Client: The target is a YlxQ family RNA-binding protein from Bacillales: MKKQSNWESILGLAQRAGKIISGEELVVREIRRKKARLVLLAGDASENTKKKITDKAHYYKVPVVFVDNRASLGHAIGKEHRVTAAVLDEGFANKLIAILGQ

The starting nanobody is: QVQLQESGGGLVAAGGSLRLSCAASGNSVLPNAMGWYRQAPGKERELVASIIVIGITKYADSVKGRFTISRDNAKNTVYLAMASLKPEDTAVYYCAARHSIWAKKGLSPSGDNDYWGQGTQVTVSS

Modelled complex:
């Protein structure tokens, strides 16, 4: 059983602080509202979901980070399976970007 | 940290086929871009093929139509199917991976990547 990584711990804190939303429709909505600061997307999401989320994030200049699968993303935010989530807080998002995307 | 392990290289006759695999391990975060470079003796390393998580691919002109890159995101593994091999394809093939917060950014010809495999030799004899 693997230990929880630094990014999973930060994401878990953000979830407990009420700064995470998940689900395709909610993530798209928060991207369009310019509230999403970082999008996480599972690599095993459908091709349509991956295209929709990445195109929307690209248009609104929202960073995207990929996790291997929906179980990993769900686990990180205390749920079973999630194909996508958005971080709504700039502080948490910047922390995650520093360790995940640069 | 991501570790890359190549497999599938070897000796093959001209006109033959090989399939390279590269498994990424280390944590649950997928590198946005993965792919293959090659370096023949006395030549500069060149980008052969690149694929990103959303499936967009790029190929070097010299391999278009003969090589196919694919990716299994669930296994965090990238593959290079090489067909119609020529002696000039002889090289050490390196798997590479790059993190990026920009979802459509692939591997670059410059090879400014976060992780590299140790390489696998492909030798094509006539």
């Amino acid at each position: 059983m693997k230990k929880q990584s630094n990014w999973e711990s930060i994401l878990g804190l953000a979830q407990r602080a009420g700064k995470i939303i998940s689900g395709e429709e909610l993530v798209v909505r928060e991207i369009r509202r310019k509230k999403a600061r970082l999008v996480l997307l599972a690599g095993d999401a459908s091709e349509n979901t991956k295209k929709k989320i990445t195109d929307k994030a690209h248009y609104y200049k929202v960073p995207v980070v990929f996790v291997d699968n929906r179980a990993s993303l769900g686990h990180a935010i205390g749920k079973e399976h999630r194909v996508t989530a958005a971080v709504l807080d700039e502080g948490f998002a910047n922390k995650l970007i520093a360790i995940l995307g640069q | 940290q991501v570790q890359l392990q190549e497999s599938g290289g070897g000796l093959v006759a001209a006109g033959g086929s090989l399939r390279l695999s590269c498994a990424a391990s280390g944590n649950s975060v997928l590198p946005n871009a993965m792919g293959w470079y090659r370096q023949a003796p006395g030549k500069e390393r060149e980008l052969v093929a690149s694929i990103i998580v959303i499936g967009i691919t790029k190929y070097a002109d010299s391999v278009k139509g003969r090589f196919t890159i694919s990716r299994d995101n669930a296994k965090n593994t990238v593959y290079l199917a090489m067909a119609s091999l020529k002696p000039e394809d002889t090289a050490v093939y390196y798997c590479a991976a790059r993190h990026s917060i920009w979802a459509k950014k692939g591997l670059s010809p410059s090879g400014d990547n976060d992780y590299w495999g140790q390489g696998t030799q492909v030798t094509v004899s006539s």

Consultant: All structures and effects here are predictions, with no measured binding behind them.

Client: Numbering each chain sequentially, the first round is V29I in the binder's CDR1, where valine touches target W7 and L100. What happens?

Consultant: It scores far above the start and is kept. Isoleucine holds both contacts and reaches target V65 and V67, so its extra carbon probably fills a hydrophobic pocket better.

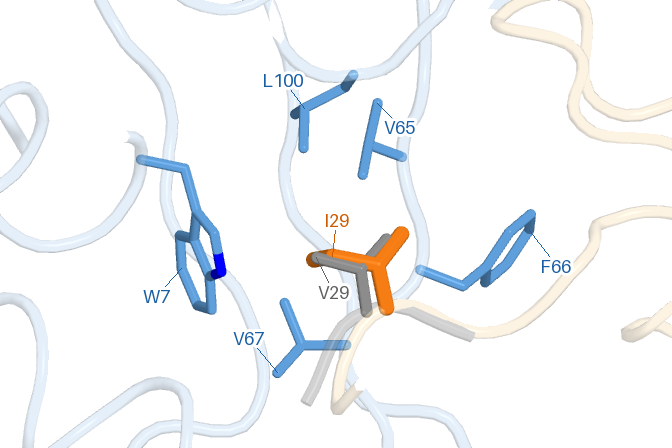
V29I (old side chain gray, new orange) among target W7, V65, V67 and L100 (blue). Dashes in these pictures mark polar contacts in a single prediction; the text goes by what most predictions agree on, which may be fewer bonds.

Client: What about D114N in CDR3? The aspartate has no lasting target contact.

Consultant: It is computed to be favorable and joins the best design so far. Asparagine makes no lasting contact either, although binder N32 now rests against target F66. Any benefit from removing the charge seems indirect.

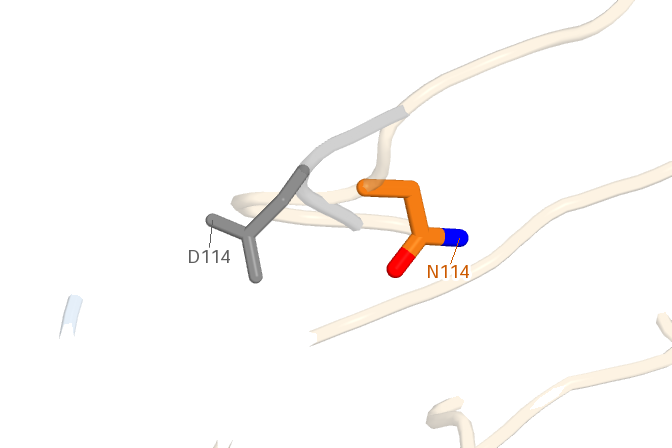
D114N, with no target residue close enough to show.

Client: Next come L30I, N32L and W102F. L30 lies against target F66, V67 and D68, with a backbone hydrogen bond to F66. N32 touches F66, and W102 touches target K61 and P63.

Consultant: The trio comes out far behind in the prediction. No reliable binding arrangement emerges, so I cannot describe new contacts or single out an edit.

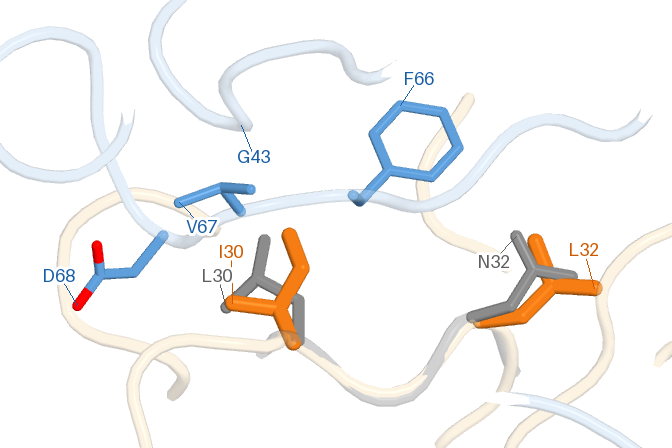
L30I and N32L near target F66, V67 and D68.

Client: And S100Q in CDR3, where serine only grazes target V64 and Q102?

Consultant: It scores level with the best design so far and is not kept. Glutamine just brushes V64, and binder L30 loses target V67. Position 100 seems peripheral.

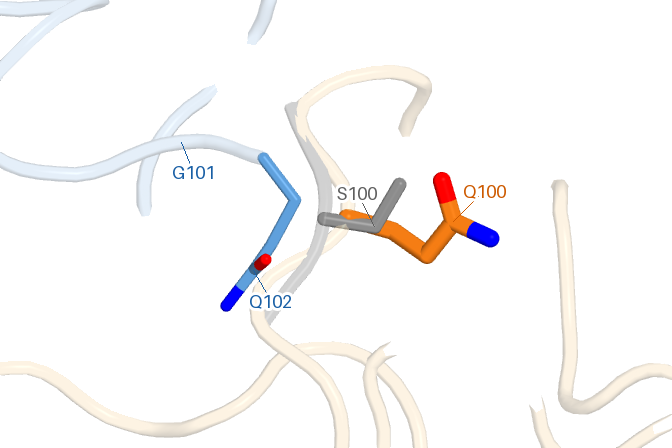
S100Q near target G101 and Q102.

Client: How does I29Y fare? The isoleucine sits among target W7, V65, V67 and L100.

Consultant: It is computed to be strongly unfavorable. Tyrosine keeps V67 and L100 and hydrogen-bonds to the backbone of target I99, but loses W7 and V65. The ring probably fits the pocket poorly.

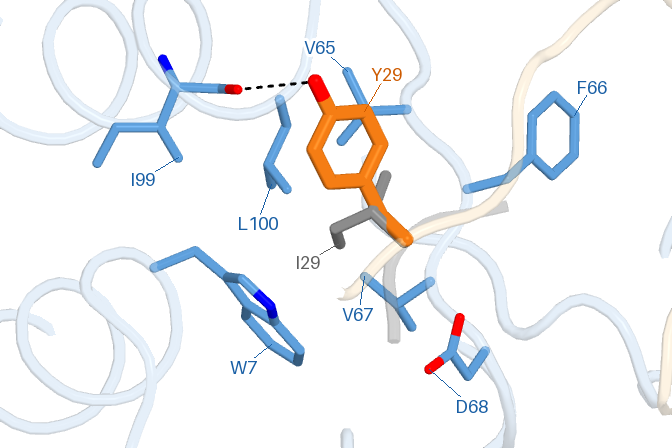
I29Y with target W7, V65, V67, I99 and L100.

Client: What of S28G in CDR1? Serine's backbone hydrogen-bonds to that of target D68.

Consultant: The prediction is essentially unchanged, so serine stays. Glycine makes the same bond, which needs no side chain, and the backbone of binder N27 gains one to target W7.

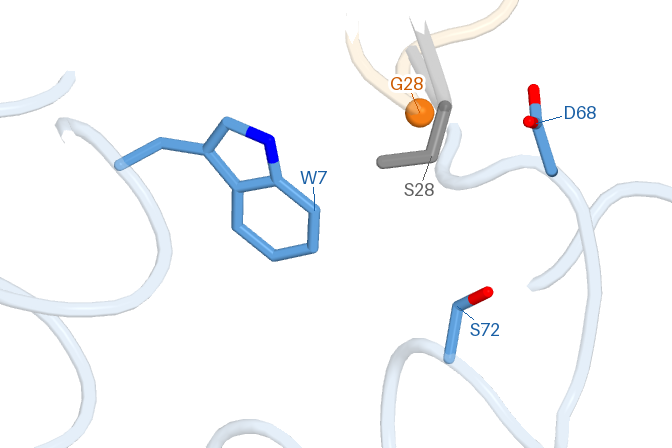
S28G beside target W7 and D68.

Client: Now S28E, I29V and L30M together? S28 bonds to target D68, I29 fills the pocket by W7, and L30 covers F66, V67 and D68.

Consultant: This scores far below the best design so far. The backbone bonds survive, but glutamate approaches the like-charged target E8, valine loses V65 and V67, and methionine trades V67 for G43. Repulsion and looser packing may both contribute.

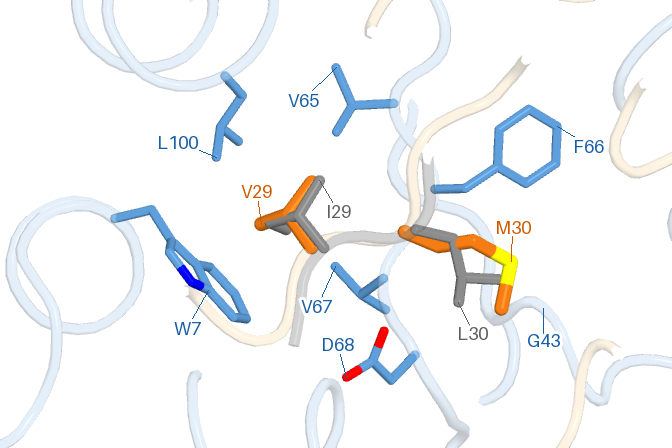
I29V and L30M near target W7, G43, F66 and V67.

Client: In CDR2, V53 leans on target F66. What does V53S do?

Consultant: It falls far behind in the prediction. Serine still touches F66, and its backbone hydrogen-bonds to target K50, but such a small polar side chain probably covers the ring poorly.

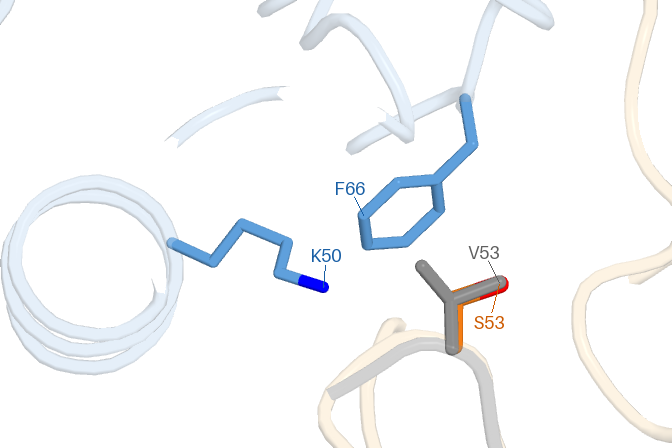
V53S with target K50 and F66.

Client: Take I29L, V53G and I101V. I29 occupies its pocket and V53 meets target F66. I101, in CDR3, touches target P63 and I97 and pairs backbones with V64.

Consultant: The combination is computed to be very unfavorable. The binder shifts, leucine misses V67, glycine gives up F66, and binder A103 loses V64, while V101 keeps its contacts. Lost hydrophobic packing is a plausible cause, though no edit is isolated.

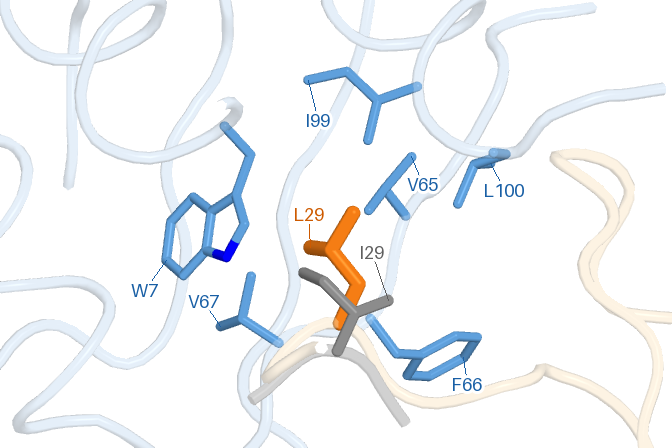
I29L among target W7, V65, V67 and L100.

Client: And I101Y, replacing the isoleucine against target P63 and I97?

Consultant: It scores well below the best design so far, by a large margin. Tyrosine retains the old contacts, adds target V65 and G101, and hydrogen-bonds to the backbones of I97 and G101. Those gains don't explain the result; perhaps the ring is too bulky.

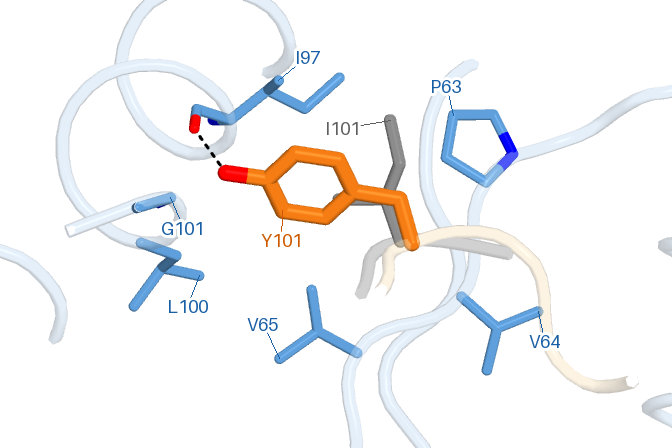
I101Y with target P63, V65, I97 and G101.

Client: How about V53E, at the valine touching target F66?

Consultant: It comes out about even and is not adopted. Glutamate still meets F66 and forms a salt bridge with target K50, which may offset the cost of placing a charge beside the ring.

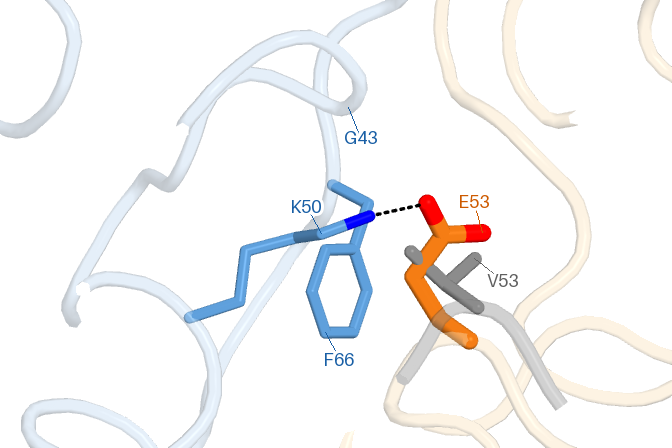
V53E with target K50 and F66.

Client: What about I29V alone, where isoleucine contacts target W7, V65, V67 and L100?

Consultant: The reversion comes out behind in the prediction. Valine loses V65 and V67, although binder Y115 gains a hydrogen bond to the backbone of target Q102. This supports the idea that valine underfills the pocket.

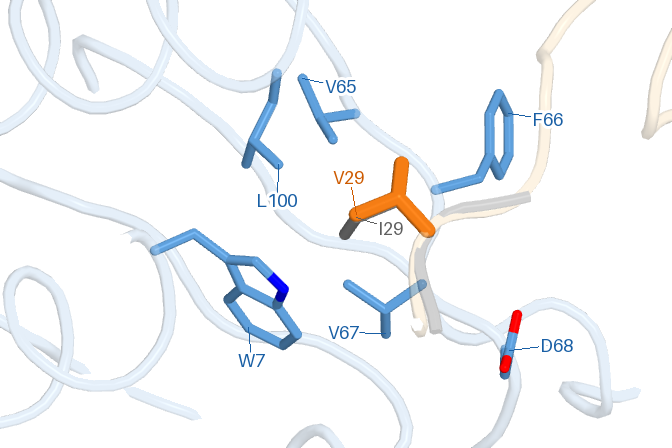
I29V among target W7, V65, V67 and L100.

Client: Then L30Q, I101V and W102Y? L30 lies on target F66, V67 and D68, I101 on P63 and I97, and W102 on K61 and P63.

Consultant: Together they are computed to be highly unfavorable. V101 holds its contacts, but glutamine loses V67 and tyrosine merely skims target Q102. Binder A103 loses target T54 and V64, and binder K104 loses its salt bridge to target D55. CDR3 appears to loosen, though the responsible edit is unclear.

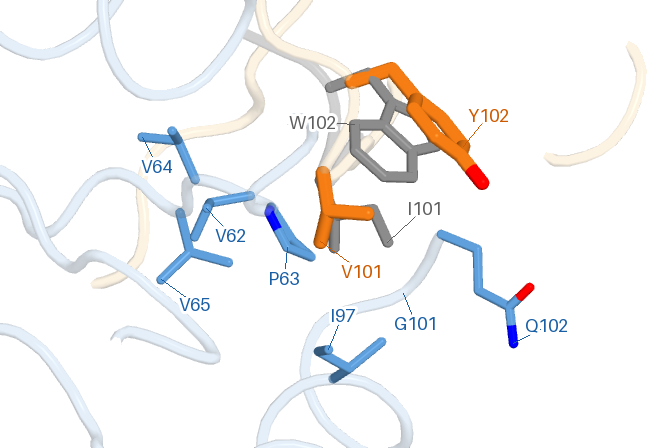
I101V and W102Y near target P63, I97 and Q102.

Client: Consider I54E and I56N in CDR2 with G106L in CDR3. I54 touches target K50, T54 and F66, while the other two have no stable contact.

Consultant: The set scores above the best design so far, and all three are carried forward. Glutamate touches and hydrogen-bonds to target T54, which binder K104 now also meets. N56 and L106 make no stable contact. The new bond may help, but E54 also sits near the like-charged target D55, and no single edit can take the credit.

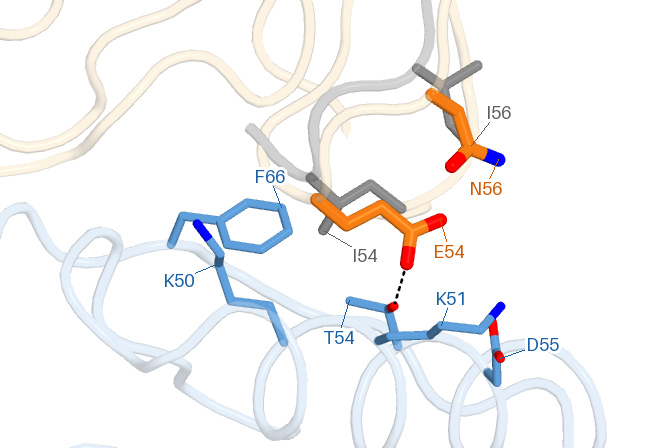
I54E and I56N near target K50, T54, D55 and F66.

Client: What does I101V do alone? Isoleucine touches target P63 and I97 and bonds to the V64 backbone.

Consultant: It scores about the same, so isoleucine stays. Valine preserves all three interactions, suggesting that the earlier combinations containing it suffered mainly from their other edits.

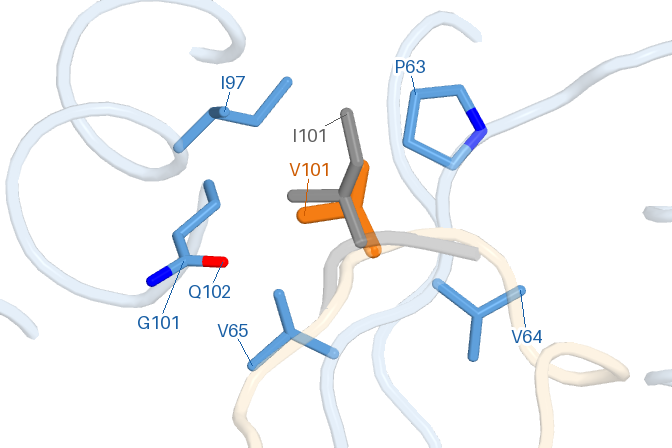
I101V with target P63, V64 and I97.

Client: And I29V, L30I and E54T? I29 fills the pocket by target W7, L30 covers F66, V67 and D68, and E54 hydrogen-bonds to target T54.

Consultant: They come out a long way behind in the prediction. The binder shifts, valine keeps only L100, isoleucine loses V67, and the new threonine touches target T54 without the bond. I29V is unfavorable alone and probably contributes; the others' shares are unknown.

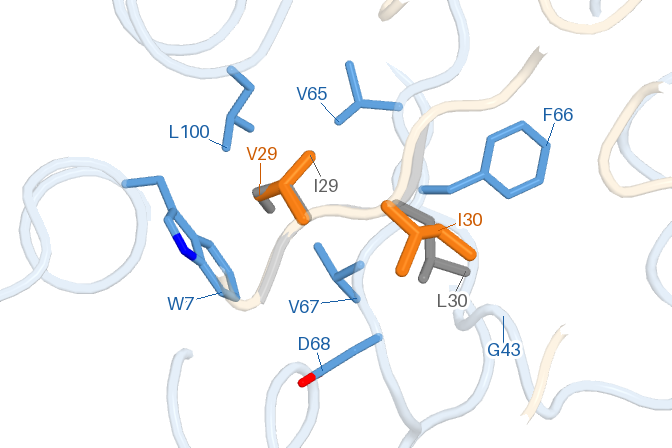
I29V and L30I near target W7, F66, V67 and L100.

Client: What happens with V53P, again replacing the valine on target F66?

Consultant: It scores far below the best design so far. Proline touches F66 and its backbone bonds to target K50. Binder E54 gains F66 but loses its bond to target T54, while binder N32 loses F66 and A103 loses V64. The rigid ring may distort CDR2.

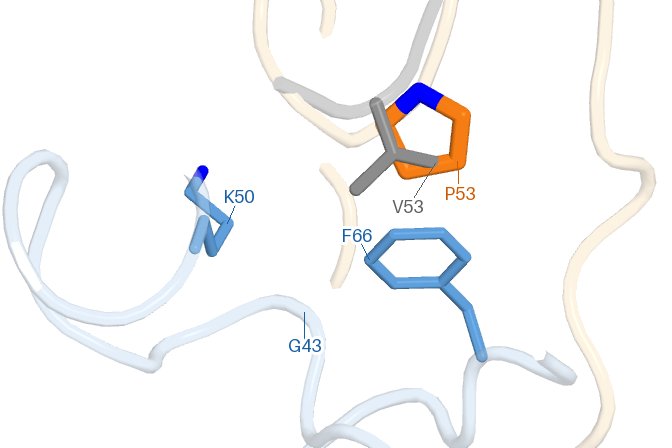
V53P with target G43, K50 and F66.

Client: Which design is best overall?

Consultant: The one carrying V29I, I54E, I56N, G106L and D114N, which scores far above the start with a confidently predicted interface: QVQLQESGGGLVAAGGSLRLSCAASGNSILPNAMGWYRQAPGKERELVASIIVEGNTKYADSVKGRFTISRDNAKNTVYLAMASLKPEDTAVYYCAARHSIWAKKLLSPSGDNNYWGQGTQVTVSS

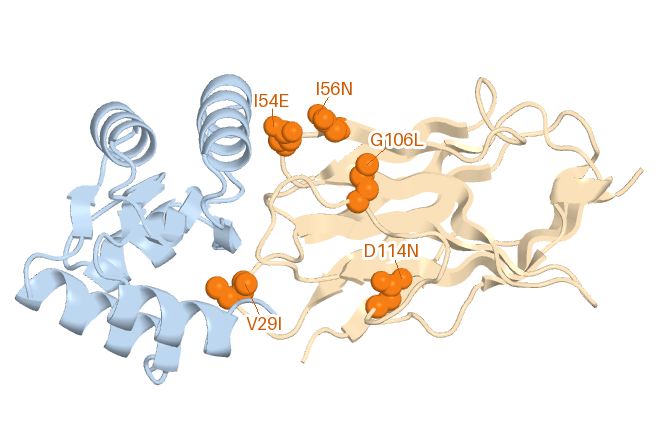
The final complex, with the target pale blue, the binder pale orange and the changed side chains as orange spheres.

Client: So what does this target want from a binder?

Consultant: The predictions favor hydrophobic side chains fitted around the target strand from V64 to V67, with backbone hydrogen bonds from binder 28, 30 and 101 to target D68, F66 and V64. The clearest preference is isoleucine at binder 29, filling the pocket of target W7, V65, V67 and L100. Position 101 takes isoleucine or valine. Position 53 takes valine against target F66, or glutamate that also reaches K50.

The favored design also keeps L30 and N32 on target F66, N73 on G43, W102 on K61 and P63, A103 on T54, V64 and F66, and K104 paired with D55, though none is varied alone. Asparagine is preferred to aspartate at binder 114, and E54 is supported only alongside N56 and L106.

The predictions argue against tyrosine at binder 29 or 101, valine at 29, and serine or proline at 53, even where the edit adds a hydrogen bond.